Editing a minibinder against a Bacillus transposase protein

Our starting point was a helical minibinder of 63 residues, and the prediction could not say with confidence where it sat on its target. That target was a Bacillus protein annotated as containing a transposase IS204/IS1001/IS1096/IS1165 zinc-finger domain. Every structure and outcome here was computed, and none was confirmed by experiment.

The starting binder: NPIKEEIAYLKALISIMIEPLEYLLNSGDESEEVINQKITAARDIIEKSRELREAIEALRRSQ

The target: MESLLSLLDPQIQYLSHEFMTNQVVFRAKTWFVTAICPYCGTESNKVHSKYHRVFQDIPISTFETIIHLELSKFFCLNIDCPYTTFSVPLSFIEPKARKTKRLEREILALSLDMSSINSAKRLNQQKIKISKSTICRLIKKRNYN

Predicted complex (target, then binder):
Amino acid sequence: MESLLSLLDPQIQYLSHEFMTNQVVFRAKTWFVTAICPYCGTESNKVHSKYHRVFQDIPISTFETIIHLELSKFFCLNIDCPYTTFSVPLSFIEPKARKTKRLEREILALSLDMSSINSAKRLNQQKIKISKSTICRLIKKRNYN
Amino acid sequence: NPIKEEIAYLKALISIMIEPLEYLLNSGDESEEVINQKITAARDIIEKSRELREAIEALRRSQ
């Protein structure tokens, strides 16, 4: 059976989730045992460290969805590469973003026919915490493709 | 296929949505806020099931 997390990326391993009063918190990790350096293209099998990202995904009913994802940082094995370590790029979320791309698409779909103030109020009522200014940035980003 | 992707998403979502309803029912909390959450959770399951049926029908029409 496909899970909500495997639909983001099949290389995400679900570990657990917990329902609380207003949120569901998922804990997951990536399966990556090797990775390609995005700067030079050399494959690495040497993990430098592990780190975590916390981000929001599409709400489940009345519950805000929060994902805690454990990730690996790898050593670049190419001595000529100016970077000694790298993180694996993720297809479902931009670097430093706090919302998945599918959540951003949902926000845009709900916002395009309304003012940003009305959109922000409605989205927060549906447990998508977002500001008017963030909605405007998402609309601008879509328009520049 | 975006219709097939939507169907996969709705199936995964529906299969987990029973848990928040069970969590609320098992809490023993009878406050008005929690009663409203129970009602909303039940309505959300019904609505997503209807969306799944509509997506299945849309897939059939596209073939």

Each round edited the best binder so far, which I'll call the parent sequence.

Round 1. We began with glutamate 19 to asparagine and tyrosine 23 to phenylalanine, both in the first helix, with no reliable contacts to go on. The variant was predicted to bind less strongly. Its placement was uncertain too, so the structure offered no explanation.

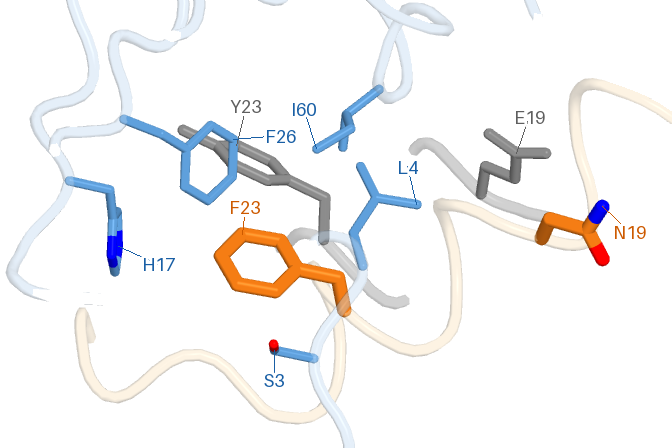
Tyrosine 23 to phenylalanine and glutamate 19 to asparagine, overlaid with old side chains gray, new ones orange, and target residues including Leu4, His17 and Phe26 blue. Each close-up shows one of several predicted models, with close polar atoms joined by dashes; the text counts only contacts that most of the models share.

Round 2. Next came isoleucine 16 to leucine, in the first helix, its partners unknown. Relative to the parent sequence, this edit was predicted to bind worse. Moving the side chain's branch point did not by itself settle the binder.

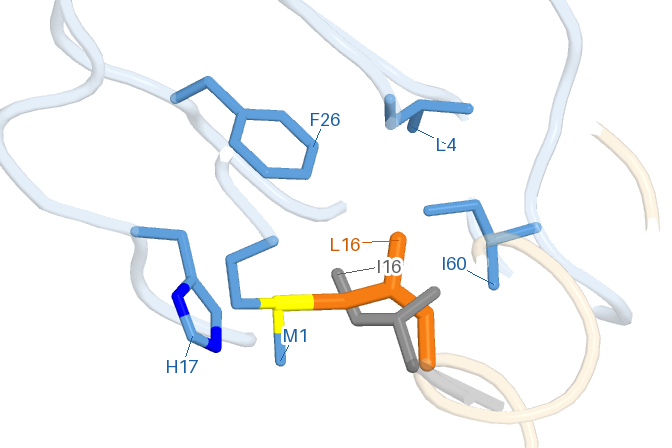
Isoleucine 16 to leucine, with target Met1, Leu4, His17 and Ile60.

Round 3. This round changed glutamate 19 to isoleucine and, in the second helix, aspartate 44 to lysine; neither had dependable contacts. With these edits, engagement was expected to be impaired. Two negative charges were gone, but without a trustworthy placement I can't say whether that mattered.

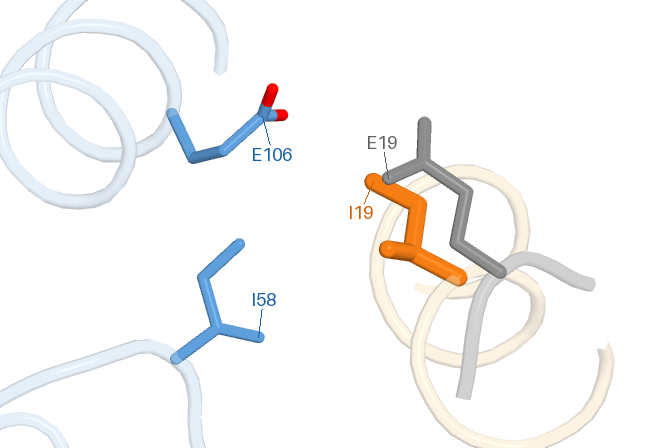
Glutamate 19 to isoleucine, overlaid, with target Ile58 and Glu106.

Round 4. The edit was glutamine 37 to histidine, in the second helix, again with no known partners. The histidine form was modelled to grip less tightly. It found no clear seat either, and the starting design remained the parent sequence.

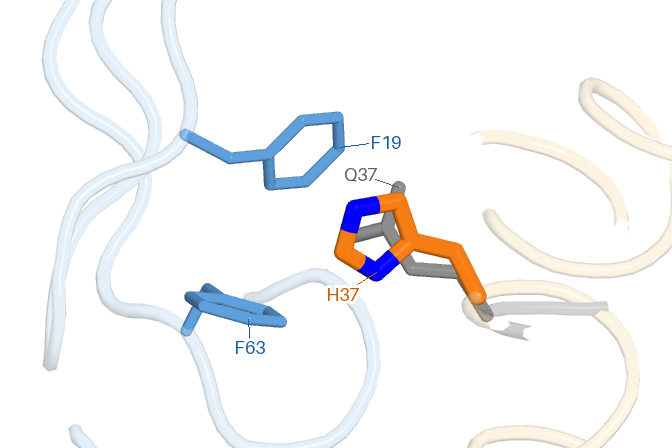
Glutamine 37 to histidine, with target Phe19 and Phe63.

Round 5. Three edits came together in the first helix of the still unplaced binder: alanine 8 to threonine, isoleucine 16 to leucine and proline 20 to methionine. Given these, the model expected greatly improved binding, and all three were carried forward. Now there was an interface to look at. Leu16 lay against target Met1, Leu4, His17, Phe19 and Ile60, and binder Met20 against target Phe19, Val24, Ile60 and Phe63, while Thr8 only grazed target Ser3. Replacing proline plausibly regularized the helix and supplied a flexible side chain for this hydrophobic patch. Leucine alone had not helped, but the other edits were never separated.

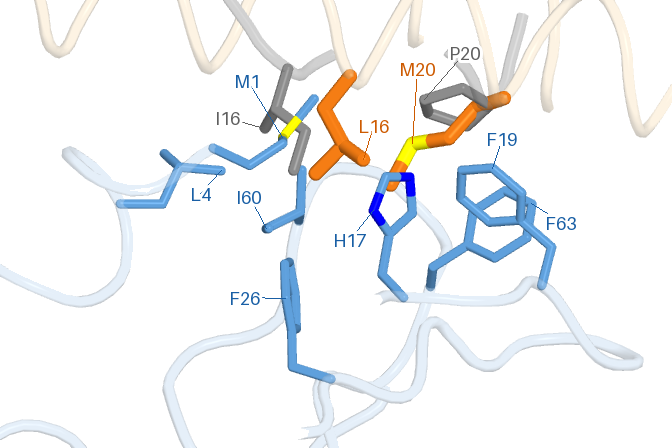
Isoleucine 16 to leucine and proline 20 to methionine, with target His17, Phe19, Ile60 and Phe63.

Round 6. Here we had methionine 20 to aspartate, isoleucine 45 to leucine and lysine 48 to serine. Binder Met20 occupied the hydrophobic patch; in the second helix, Ile45 brushed target Ser61 and Phe63, and Lys48 rested on that serine. The variant was predicted to bind far less strongly. It lost its defined placement, perhaps because burying a carboxylate among hydrophobic groups is costly, though the other edits may have contributed.

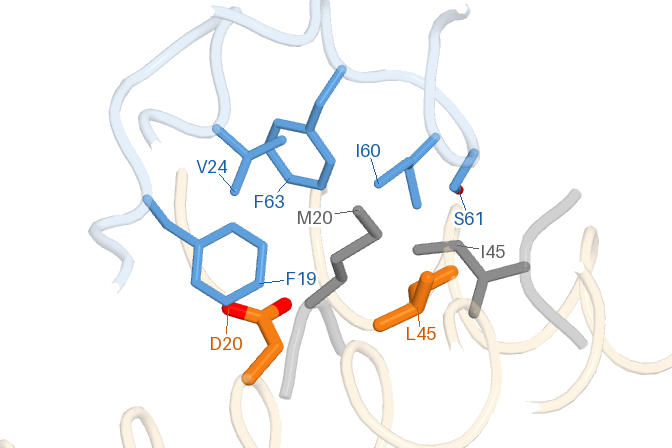
Methionine 20 to aspartate and isoleucine 45 to leucine, with target Phe19, Ile60, Ser61 and Phe63.

Round 7. Glutamate 19 to isoleucine replaced a residue that hydrogen-bonded to target His17 and leaned on target Phe19. Relative to the parent sequence, predicted binding was about the same, and the edit was not kept. The binder shifted, with Ile19 meeting target Met1, His17, Phe19, Phe26 and Ile60. New hydrophobic contact may have offset the lost hydrogen bond.

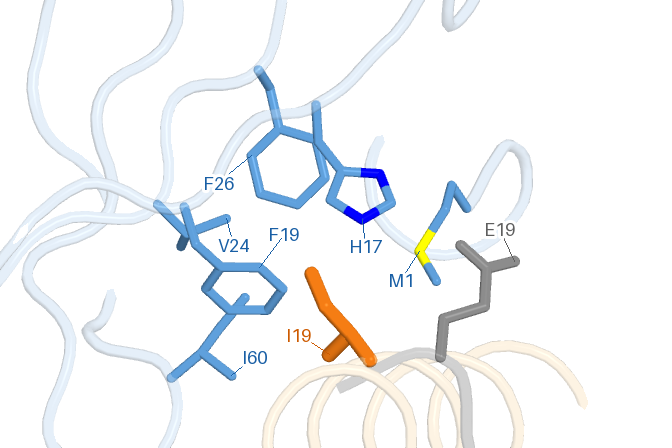
Glutamate 19 to isoleucine, overlaid, with target His17, Phe19, Phe26 and Ile60.

Round 8. The edits were tyrosine 9 to valine and tyrosine 23 to arginine. Early in the first helix, Tyr9 touched target Leu4 and Leu7; Tyr23 touched target Phe19, Met20 and Phe63 and hydrogen-bonded to the backbone of target Thr21. With this pair, engagement was expected to be enhanced, giving a new parent sequence. Val9 met target Ser3 and Leu7, Arg23 retained only target Phe19, and binder Gln37 gained a hydrogen bond to target Asn22. One edit could have been masking the other's cost.

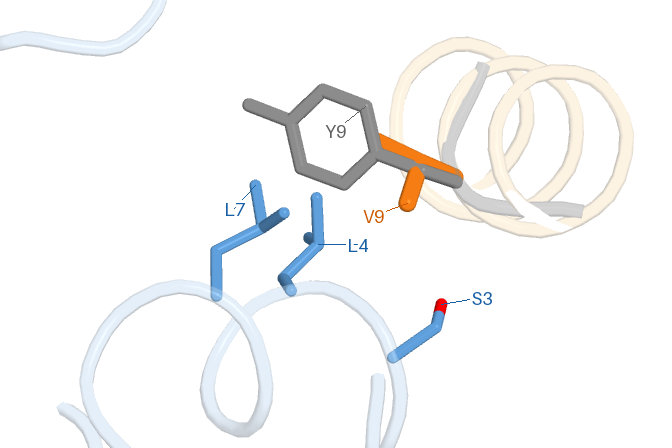
Tyrosine 9 to valine, with target Ser3, Leu4 and Leu7.

Round 9. Then came arginine 23 to tyrosine, where arginine had contacted target Phe19. The tyrosine form was modelled to grip more tightly and became the parent sequence. Its ring again covered target Phe19, Met20 and Phe63, a surface that likely suited an aromatic group better than a charge. Notice that only Val9 now distinguished this design from that of round 5, so valine was a predicted gain in itself, perhaps by fitting more easily against the target's helix.

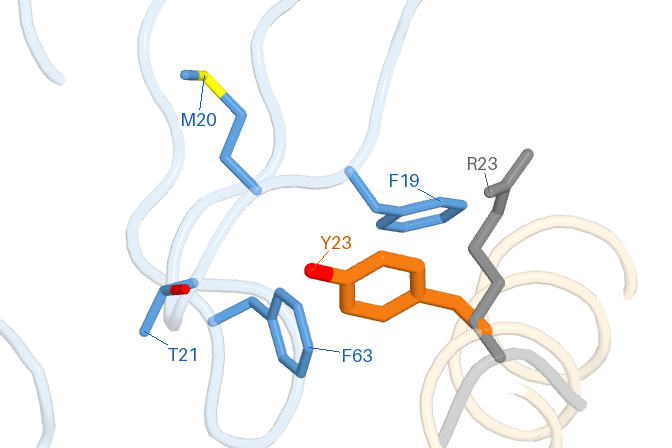
Arginine 23 to tyrosine, with target Phe19, Met20, Thr21 and Phe63.

Round 10. This round combined glutamate 19 to aspartate, leucine 24 to asparagine and glutamine 37 to arginine. Glu19 hydrogen-bonded to target His17, Leu24 touched target Phe63, and Gln37 hydrogen-bonded to target Asn22 while resting on target Thr62. Given these edits, the model expected sharply diminished binding. Both hydrogen bonds vanished, and polar Asn24 faced target Phe63. Aspartate may have been too short and arginine too long, but we can't apportion the loss.

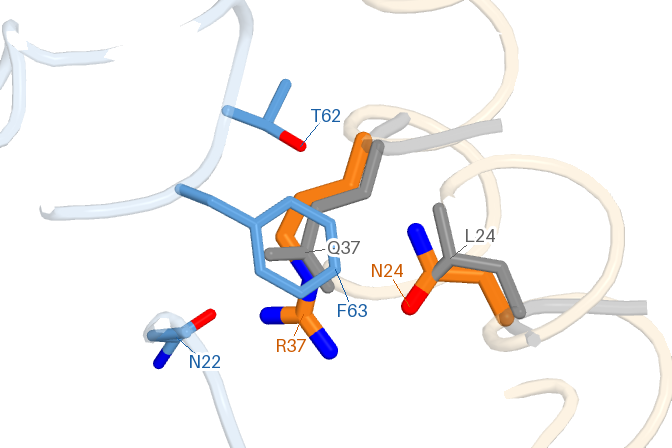
Glutamine 37 to arginine and leucine 24 to asparagine, with target Asn22, Thr62 and Phe63.

Round 11. Threonine 8 to aspartate came with glutamate 19 to histidine. Thr8 skimmed target Ser3, while Glu19 engaged target His17 and Phe19. The variant was predicted to bind much less strongly. It could no longer be placed reliably, leaving no contacts to explain why.

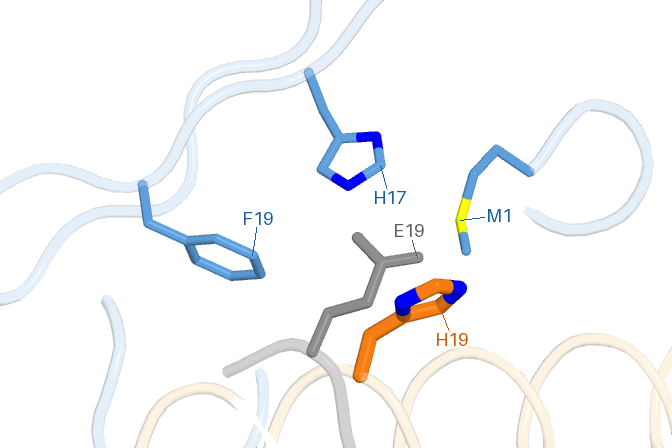
Glutamate 19 to histidine, overlaid, with target Met1, His17 and Phe19.

Round 12. The edits were serine 15 to threonine, leucine 16 to alanine and glutamine 37 to histidine. Ser15 scarcely reached target Met1, Leu16 nestled among target Met1, His17, Phe19 and Ile60, and Gln37 bonded to target Asn22. Relative to the parent sequence, the trio was predicted to bind worse. Ala16 kept only target Met1 and Ile60, Thr15 had no consistent partner, His37 hydrogen-bonded to target Thr62 instead, and binder Glu19 lost its contacts. Alanine probably underfilled the patch, although it wasn't tested alone.

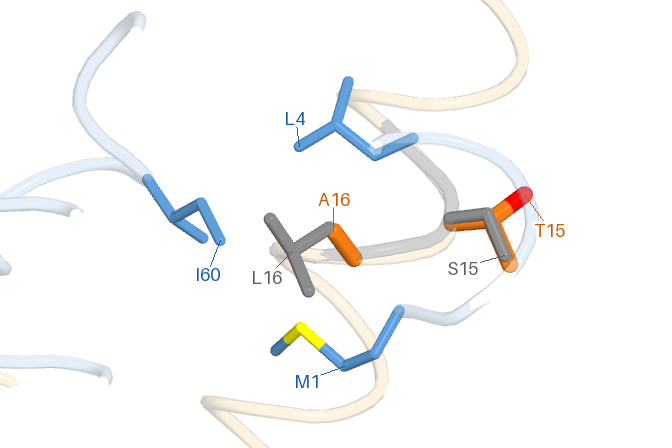
Leucine 16 to alanine and serine 15 to threonine, overlaid, with target Met1, Leu4 and Ile60.

Round 13. Leucine 16 to isoleucine changed that same residue among target Met1, His17, Phe19 and Ile60. The isoleucine form was modelled to grip about as tightly, and leucine stayed. Ile16 kept those partners and added target Phe26, suggesting that, once the binder was seated, hydrophobic bulk mattered more than branching.

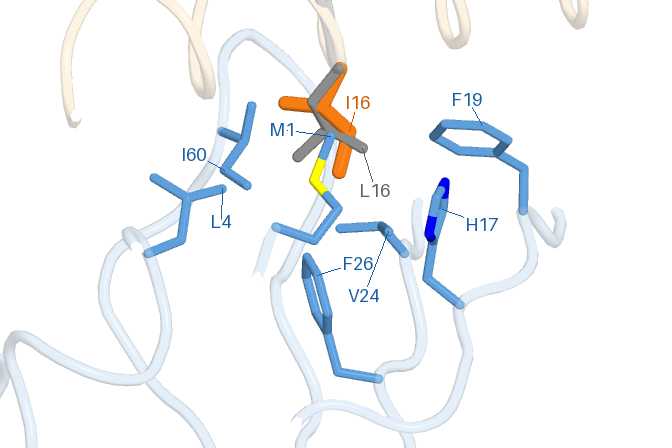
Leucine 16 to isoleucine, with target Met1, His17, Phe19, Phe26 and Ile60.

Round 14. Next were valine 9 to tryptophan and alanine 12 to methionine, at positions touching target Leu7 and Leu4, respectively. With these edits, engagement was expected to be impaired. Yet Trp9 reached target Leu4, Leu7 and Arg102, and Met12 reached target Ser3 and Leu4. The added contacts didn't explain the loss, though a preference for small residues here would fit the earlier gain from valine.

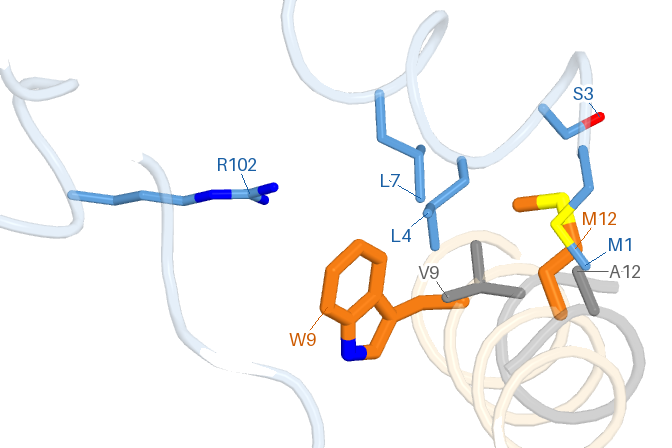
Valine 9 to tryptophan and alanine 12 to methionine, with target Ser3, Leu4, Leu7 and Arg102.

Round 15. We then had leucine 13 to isoleucine, glutamate 19 to tyrosine and tyrosine 23 to isoleucine. Leu13 touched target Ile60, Glu19 engaged target His17 and Phe19, and Tyr23 covered target Phe19, Met20 and Phe63. Given these edits, the model expected greatly diminished binding. The binder sat differently: Ile13 had no stable contact, Tyr19 moved to target Ser3, Leu4 and Leu7, and Ile23 met target Met1, Leu4, Phe19, Phe26 and Ile60. The original residues may have helped hold the helix in register.

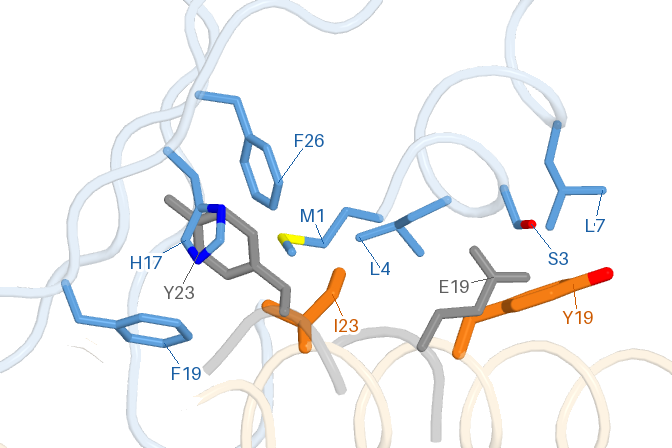
Tyrosine 23 to isoleucine and glutamate 19 to tyrosine, overlaid, with target Leu4, Leu7, Phe19 and Phe26.

Round 16. Tyrosine 23 to methionine came with aspartate 44 to tyrosine. Tyr23 lay across target Phe19, Met20 and Phe63, and Asp44 hydrogen-bonded to target Ser61. The variant was predicted to bind far less strongly. Met23 retained only target Phe19, Tyr44 touched the serine without bonding, and binder Leu24 and Gln37 lost their holds on target Phe63 and Asn22. Either edit could have loosened this end of the interface.

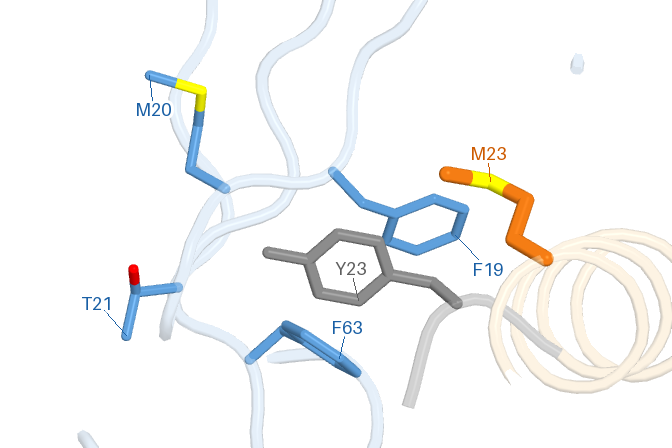
Tyrosine 23 to methionine, with target Phe19, Met20, Thr21 and Phe63.

Round 17. The edits were serine 15 to phenylalanine, leucine 16 to valine and leucine 24 to tyrosine. Ser15 grazed target Met1, Leu16 sat in the central patch, and Leu24 touched target Phe63. Relative to the parent sequence, predicted binding was much worse. Phe15 rested on target Met1 and Tyr24 added a hydrogen bond to target Thr62, but Val16 no longer reached target His17. Bulk at the rim perhaps could not make up for a smaller residue at the center.

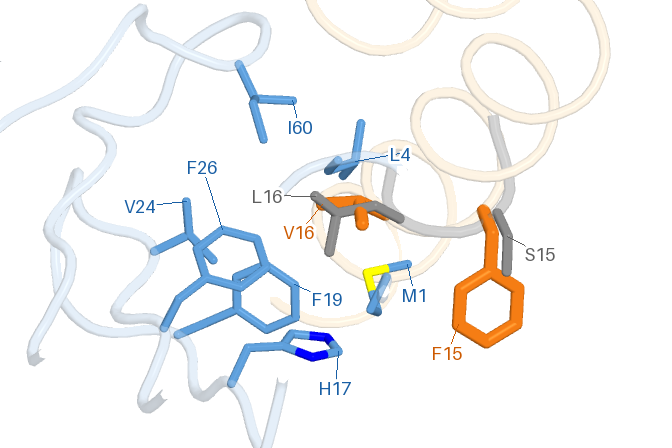
Leucine 16 to valine and serine 15 to phenylalanine, with target Met1, His17, Phe19 and Ile60.

Round 18. This round brought leucine 13 to tryptophan, methionine 20 to phenylalanine and glutamate 33 to glutamine. Leu13 touched target Ile60, binder Met20 spanned target Phe19, Ile60 and Phe63, and Glu33, in the second helix, brushed target Asn22 and Lys127. This form was modelled to grip far less tightly. Trp13 met target Ile60 and Ser61, and Gln33 still skimmed target Asn22, but Phe20 lost target Ile60, and binder Tyr23 and Leu24 both left target Phe63. The larger rings may have propped the helix away.

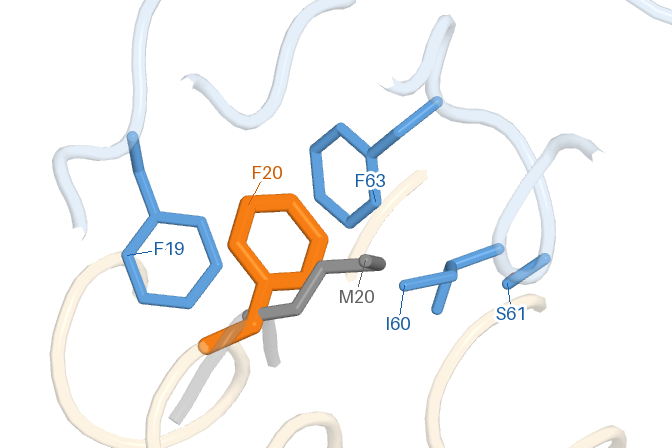
Methionine 20 to phenylalanine, with target Phe19, Ile60, Ser61 and Phe63.

So the best design was the one from round 9, predicted to bind far better than the start and with a confidently modelled interface. It carried alanine 8 to threonine, tyrosine 9 to valine, isoleucine 16 to leucine and proline 20 to methionine.

Its sequence: NPIKEEITVLKALISLMIEMLEYLLNSGDESEEVINQKITAARDIIEKSRELREAIEALRRSQ

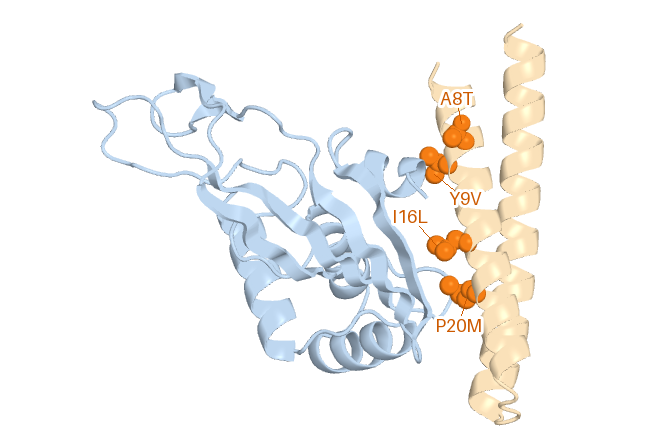
The whole final complex, with the target pale blue, the binder pale orange, and side chains differing from the start as orange spheres.

What, then, did this target want? The predictions favored a hydrophobic stripe along the binder's first helix, laid over target Phe19, Ile60 and Phe63: leucine or isoleucine at 16, methionine at 20 and tyrosine at 23, flanked by leucines at 13 and 24. Small residues, valine at 9 and alanine at 12, suited target Leu7 and Leu4. Around the stripe, binder Glu19, Gln37 and Asp44 hydrogen-bonded to target His17, Asn22 and Ser61, although isoleucine served about as well at 19.

The predictions argued against tyrosine at 9 and arginine at 23. More tentatively, since those edits came in groups, they also disfavored proline, aspartate or phenylalanine at 20, a smaller residue at 16, extra bulk at 9, 12 or 13, and giving up several hydrogen bonds at once.